Stepwise editing of a nanobody against thioredoxin

The target was a thioredoxin from Bacteroidota: MTQVTDSNYKEILSANAVCMFDFSATWCGPCKKLAPIVEEVAKEYEGRAFVGKVDVDDSPEFTDLVGVRNVPTVVFYKNGELQADRLIGASDKSALTAKLNALL

The starting nanobody, numbered sequentially rather than by an antibody scheme, was: QVQLQESGGGLVQAGGSLRLSCAASGSLSPTLPRGWYRQAPGKQRELVAVIGKRATYYADSVKGRFTISRDNAKNTVYLQMDSLRPEDTAVYYCNALDLGPNPREYWGQGTQVTVSS

All structures and binding effects described here were inferred by computation, and none was observed.

The first step, p.Ala55Gln/p.Thr56Phe in the nanobody's CDR2, was predicted to boost binding. Ala55 had rested on target Trp27 and Val71; the longer glutamine also reached target Val56 and Arg69 and hydrogen-bonded to the backbone of Val68. Phe56 kept the backbone hydrogen bonds to target Arg69 and Val71, replacing threonine's hydrogen bond to Asn70 with packing against Arg69 and Asn70. Nanobody Arg54 left target Pro60. The broader contact with the target's loops probably outweighed the losses, though neither edit could be credited alone. This design became the reference.

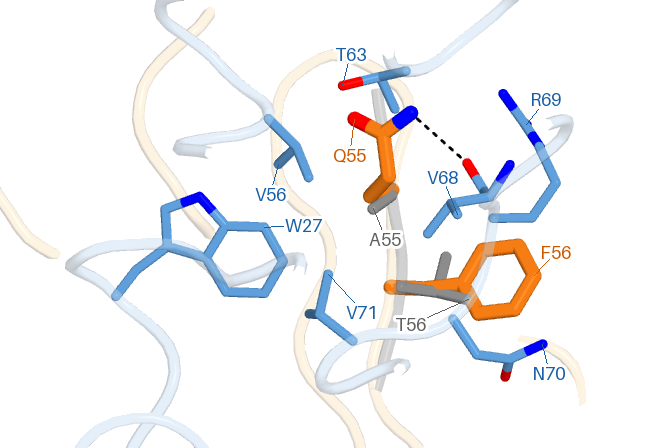
The p.Ala55Gln/p.Thr56Phe edits near target Trp27 and Val68 to Val71, with old side chains gray, new ones orange and target residues blue. Each close-up shows one of several predicted models, with close polar atoms joined by dashes; a bond that most other predictions lack is treated as absent in the text.

With p.Pro33Phe in CDR1, the nanobody was predicted to bind far more weakly. Pro33 had lain against target Trp27, and the variant had no reliable docking position. A compact, rigid proline may fit beside that tryptophan better than a bulky aromatic group.

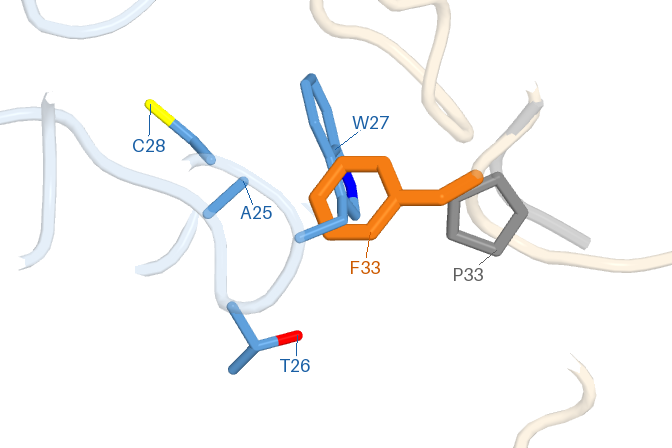
The p.Pro33Phe edit, overlaid on the reference pose, near target Thr26 and Trp27.

The CDR2 pair p.Gly52Met/p.Phe56Tyr was greatly inferior by the score. Gly52 had only grazed target Trp27, while Phe56 had covered Arg69 and Asn70. No dependable complex emerged, and either the new side chain at 52 or the added hydroxyl at 56 could have been responsible.

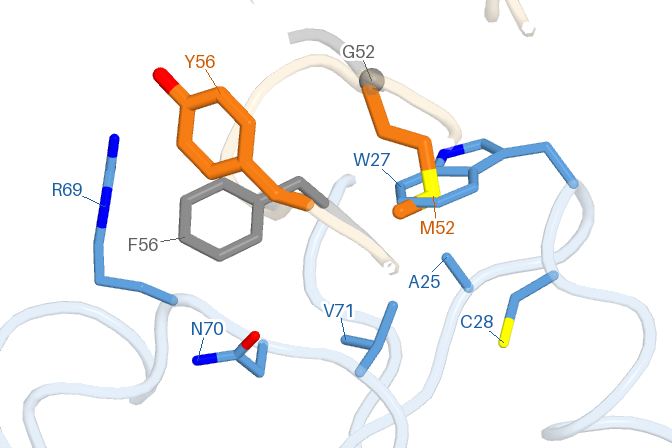
The p.Gly52Met/p.Phe56Tyr edits, overlaid on the reference pose, near target Trp27, Arg69 and Asn70.

Next, p.Tyr57Val in CDR2 gave a design predicted to bind more tightly. Tyrosine had touched only Pro30, in a target helix, whereas valine nestled against Trp27, Cys28 and Pro30. Leu47 of the nanobody framework also gained contact with Pro30. The small, branched side chain apparently let these nonpolar surfaces close together, and the design became the reference.

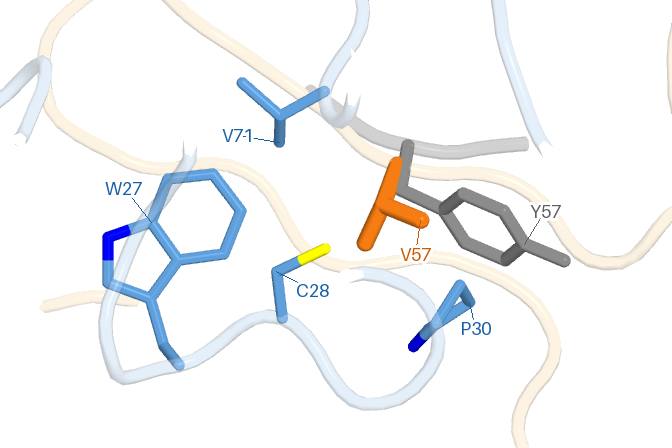
The p.Tyr57Val edit beside target Trp27, Cys28 and Pro30.

Combining p.Phe56Glu in CDR2 with p.Leu99Phe in CDR3 was predicted to diminish binding sharply. The edits exchanged the ring on target Arg69 and Asn70 for an acid and enlarged a leucine that, in this reference, just brushed target Thr26 and Trp27. The variant could not be placed with confidence, leaving the role of each edit unclear.

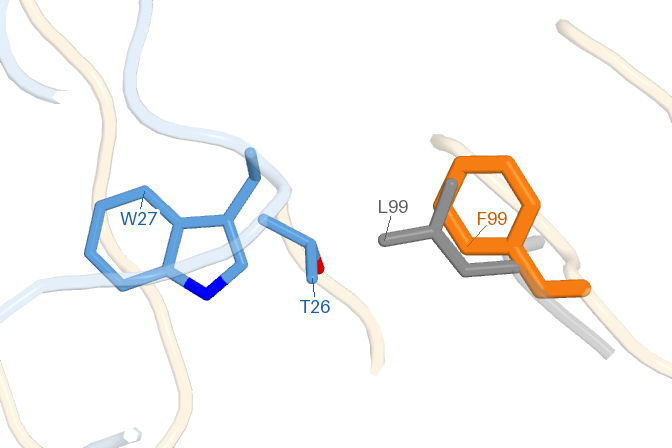
The p.Leu99Phe edit, overlaid on the reference pose, beside target Thr26 and Trp27.

On its own, p.Gly52Leu was far inferior by the score. It left no credible binding arrangement, although the glycine had scarcely met target Trp27. Glycine lacks a side chain and allows unusual backbone angles, so leucine may have crowded the site or strained CDR2.

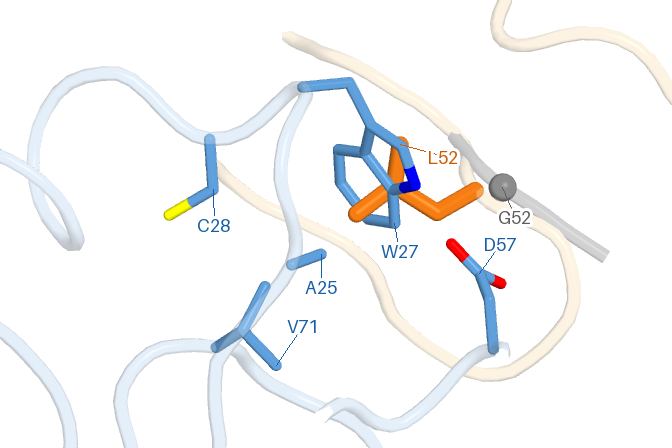
The p.Gly52Leu edit, overlaid on the reference pose, near target Trp27 and Asp57.

A variant carrying p.Phe56Trp/p.Tyr58Gly in CDR2 was predicted to bind much more weakly. It enlarged the ring at target Arg69 and Asn70 and removed a tyrosine that had lightly touched Asn70. Its placement was uncertain; excess bulk at 56 and a looser backbone at 58 were both plausible causes.

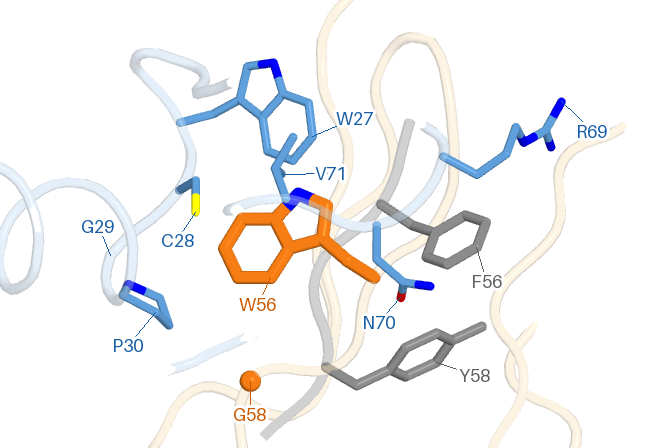
The p.Phe56Trp/p.Tyr58Gly edits, overlaid on the reference pose, near target Arg69, Asn70 and Val71.

The step p.Gly52Asp/p.Leu99His was predicted to diminish binding greatly. Both original residues had made only slight contact with target Trp27, and their polar replacements yielded no trustworthy complex. Giving position 52 a side chain may have been enough, although the histidine was not tested separately.

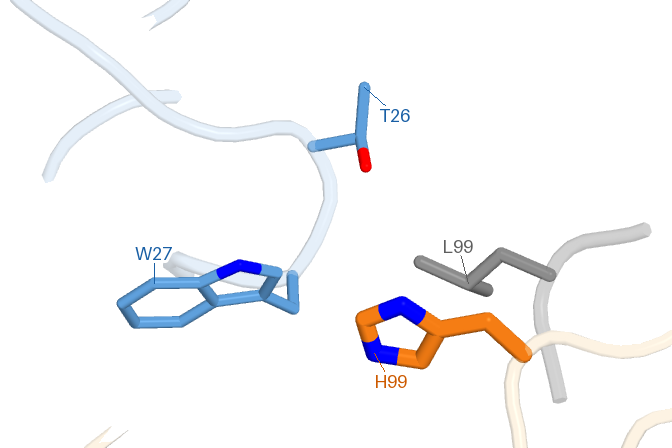
The p.Leu99His edit with target Thr26 and Trp27.

Introducing two tryptophans, p.Gln55Trp/p.Phe56Trp, made the design much inferior by the score. No well-defined pose remained. Tryptophan could not be expected to reproduce the hydrogen bond from the slender Gln55 to the backbone of target Val68, and two large adjacent rings may have overfilled the site.

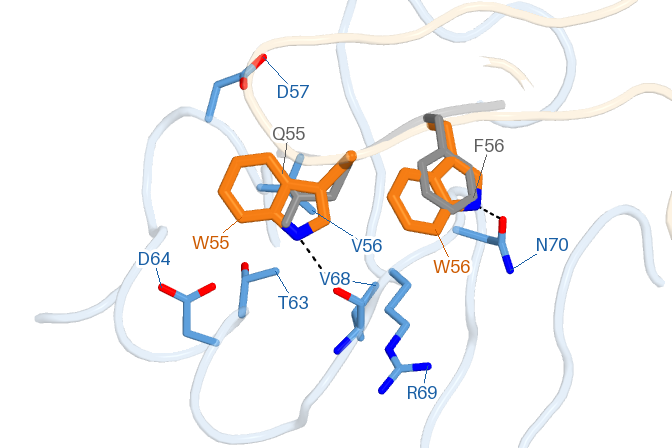
The p.Gln55Trp/p.Phe56Trp edits with target Val56, Val68, Arg69 and Asn70.

The single edit p.Phe56Leu was predicted to diminish binding severely. Where phenylalanine had lain along target Arg69 and Asn70, leucine gave no convincing complex. Hydrophobicity alone therefore seemed insufficient; a flat ring may better suit the planar groups of arginine and asparagine.

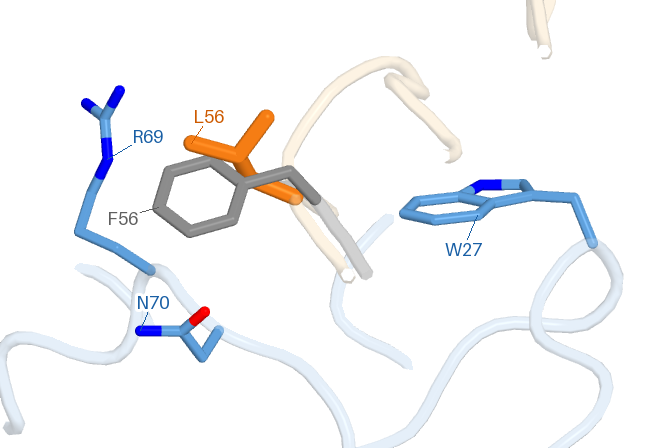
The p.Phe56Leu edit, overlaid on the reference pose, near target Arg69 and Asn70.

For p.Pro33Leu/p.Arg54Lys, spanning CDR1 and CDR2, the prediction was much weaker binding. In the reference, Pro33 met target Trp27, while Arg54 formed a salt bridge with Asp64 in a target helix and a backbone hydrogen bond to Arg69. The variant had no secure placement. Lysine preserved the charge, so lost proline rigidity or arginine's particular geometry may have mattered.

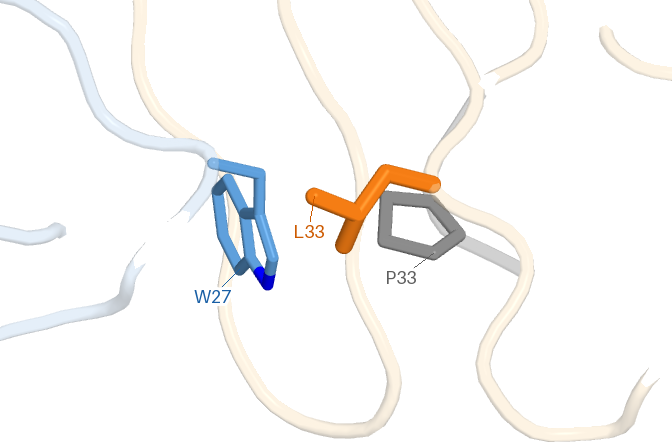
The p.Pro33Leu edit, overlaid on the reference pose, beside target Trp27.

By the score, p.Gly52Phe/p.Phe56Ile was far inferior. It put a ring where glycine had skirted target Trp27 and removed the ring from Arg69 and Asn70. The absence of a reliable pose agreed with the separate leucine substitutions at both positions.

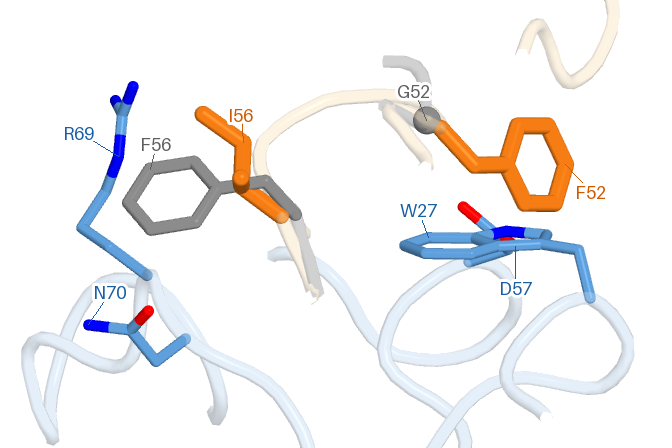
The p.Gly52Phe/p.Phe56Ile edits, overlaid on the reference pose, near target Trp27, Arg69 and Asn70.

The CDR2 edits p.Val50Ile/p.Gly52Asp were predicted to diminish binding heavily. Val50 had pressed against target Trp27, and isoleucine added just one carbon, yet the docking became unreliable. Because Gly52 was also replaced, this step said little about isoleucine itself.

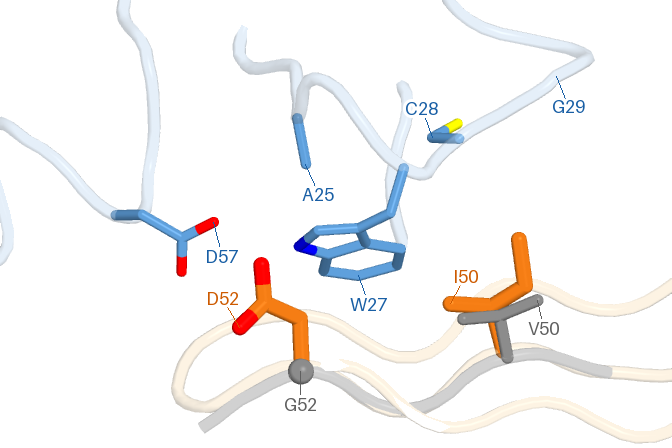
The p.Val50Ile/p.Gly52Asp edits, overlaid on the reference pose, near target Trp27 and Cys28.

With p.Val57Glu, the nanobody was predicted to bind more weakly. Glutamate kept the contact with target Pro30 but lost Trp27 and Cys28, and nanobody Leu47 parted from Pro30. This resembled the earlier tyrosine pattern, suggesting that the nonpolar niche suited a short hydrophobic residue better than a longer, polar one.

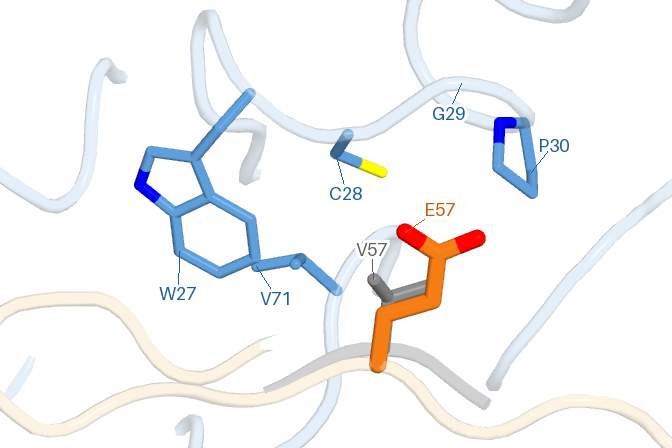
The p.Val57Glu edit near target Trp27, Cys28 and Pro30.

Pairing p.Tyr58Leu in CDR2 with p.Leu97Lys in CDR3 proved superior by the score. Before and after, residue 58 only skimmed target Asn70 and residue 97 only skimmed target Trp27, so the contacts did not explain the gain. Both edits were carried into the new reference.

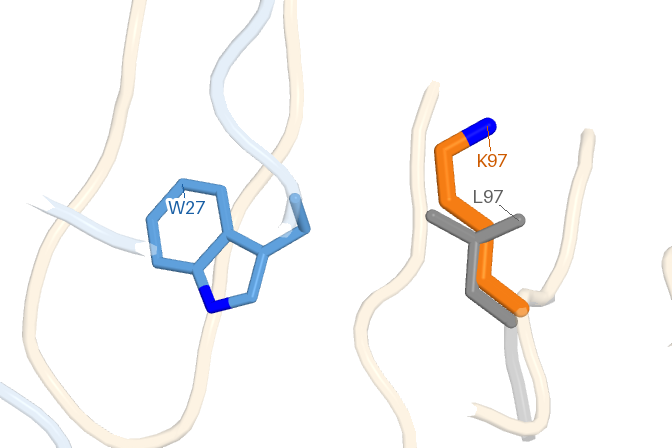
The p.Leu97Lys edit near target Trp27.

The combination p.Gln55Thr/p.Val57Met was predicted to bind far more weakly. Threonine still touched target Val56, Arg69 and Val71 but lost Trp27 and the hydrogen bond to Val68. Methionine retained only target Pro30, from which nanobody Leu47 withdrew, while Arg54 regained target Pro60. Threonine was probably too short and methionine too long, though their effects could not be separated.

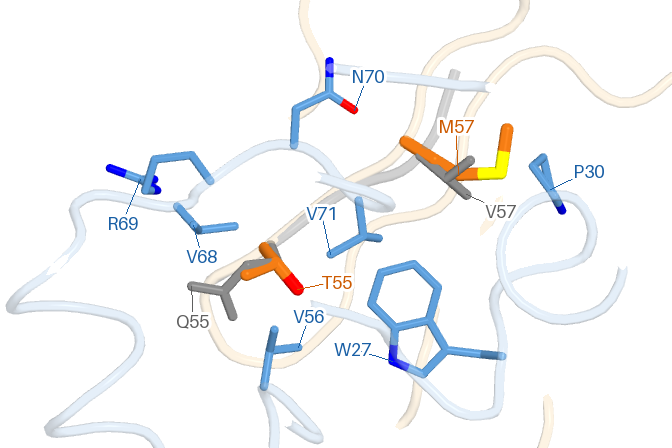
The p.Gln55Thr/p.Val57Met edits with target Trp27, Pro30, Val68 and Val71.

The step p.Pro33Tyr/p.Phe56Glu was greatly inferior by the score. Tyr33 still lay against target Trp27. Glu56 kept the backbone hydrogen bonds and the Asn70 contact, and formed a salt bridge with target Arg69. However, the nanobody shifted, and its Arg54 lost the backbone hydrogen bond to Arg69. The new charge pair apparently could not offset the altered fit.

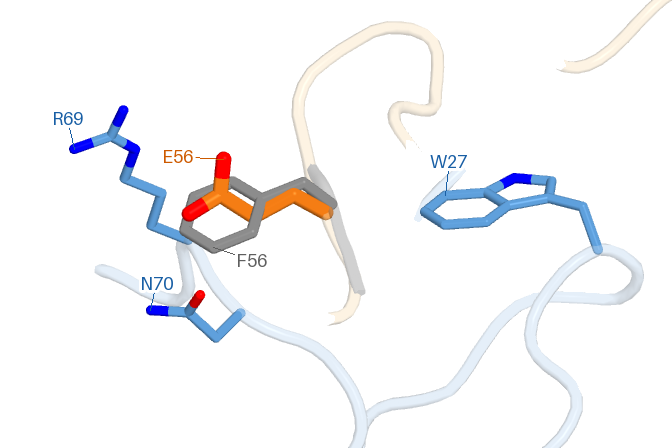
The p.Phe56Glu edit with target Arg69 and Asn70.

Placing two acids in CDR2, p.Gly52Asp/p.Lys53Asp, was predicted to diminish binding drastically. Gly52 had been at the edge of target Trp27 and Lys53 in faint contact with target Asp57; the variant had no dependable pose. Repulsion from Asp57 may have compounded the loss of glycine.

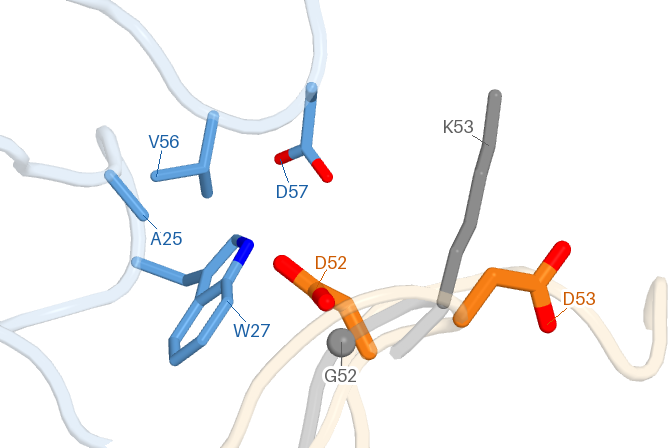
The p.Gly52Asp/p.Lys53Asp edits, overlaid on the reference pose, near target Trp27 and Asp57.

The best design overall carried p.Ala55Gln/p.Thr56Phe/p.Tyr57Val/p.Tyr58Leu/p.Leu97Lys. It was predicted to bind far more tightly than the starting nanobody, with a confidently modelled interface. Its sequence was: QVQLQESGGGLVQAGGSLRLSCAASGSLSPTLPRGWYRQAPGKQRELVAVIGKRQFVLADSVKGRFTISRDNAKNTVYLQMDSLRPEDTAVYYCNAKDLGPNPREYWGQGTQVTVSS

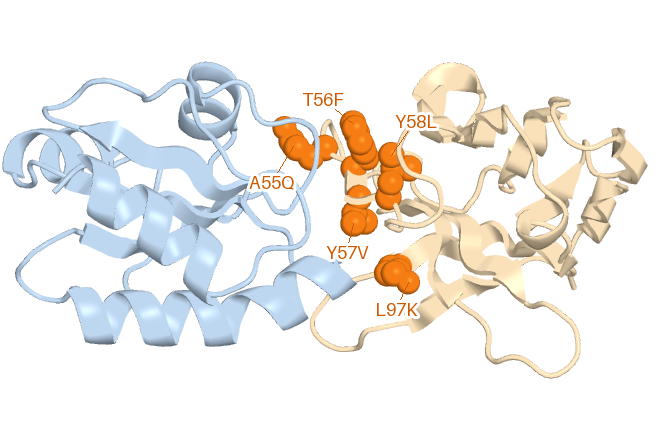
The whole final complex, with the target pale blue, the nanobody pale orange and side chains differing from the start as orange spheres.

Overall, the predictions favored enclosing target Trp27 with nanobody Pro33, Val50, Gln55, Val57 and Leu99, while CDR2 paired its backbone with the target loop at Arg69 and Val71. The preferred design had a slender hydrogen-bond donor at 55 to reach target Val68, phenylalanine at 56 over Arg69 and Asn70, and a small branched hydrophobe at 57, joined by Leu47 on target Pro30. Arg54 supplied a salt bridge to target Asp64, despite lying near the like charge of Arg69. Leu58 and Lys97 were favored as a pair, for no evident reason. The predictions argued against any of the tested side chains in place of Gly52, larger residues at 33, long ones at 57 and replacement of Phe56, although many of those edits were tried only in combination.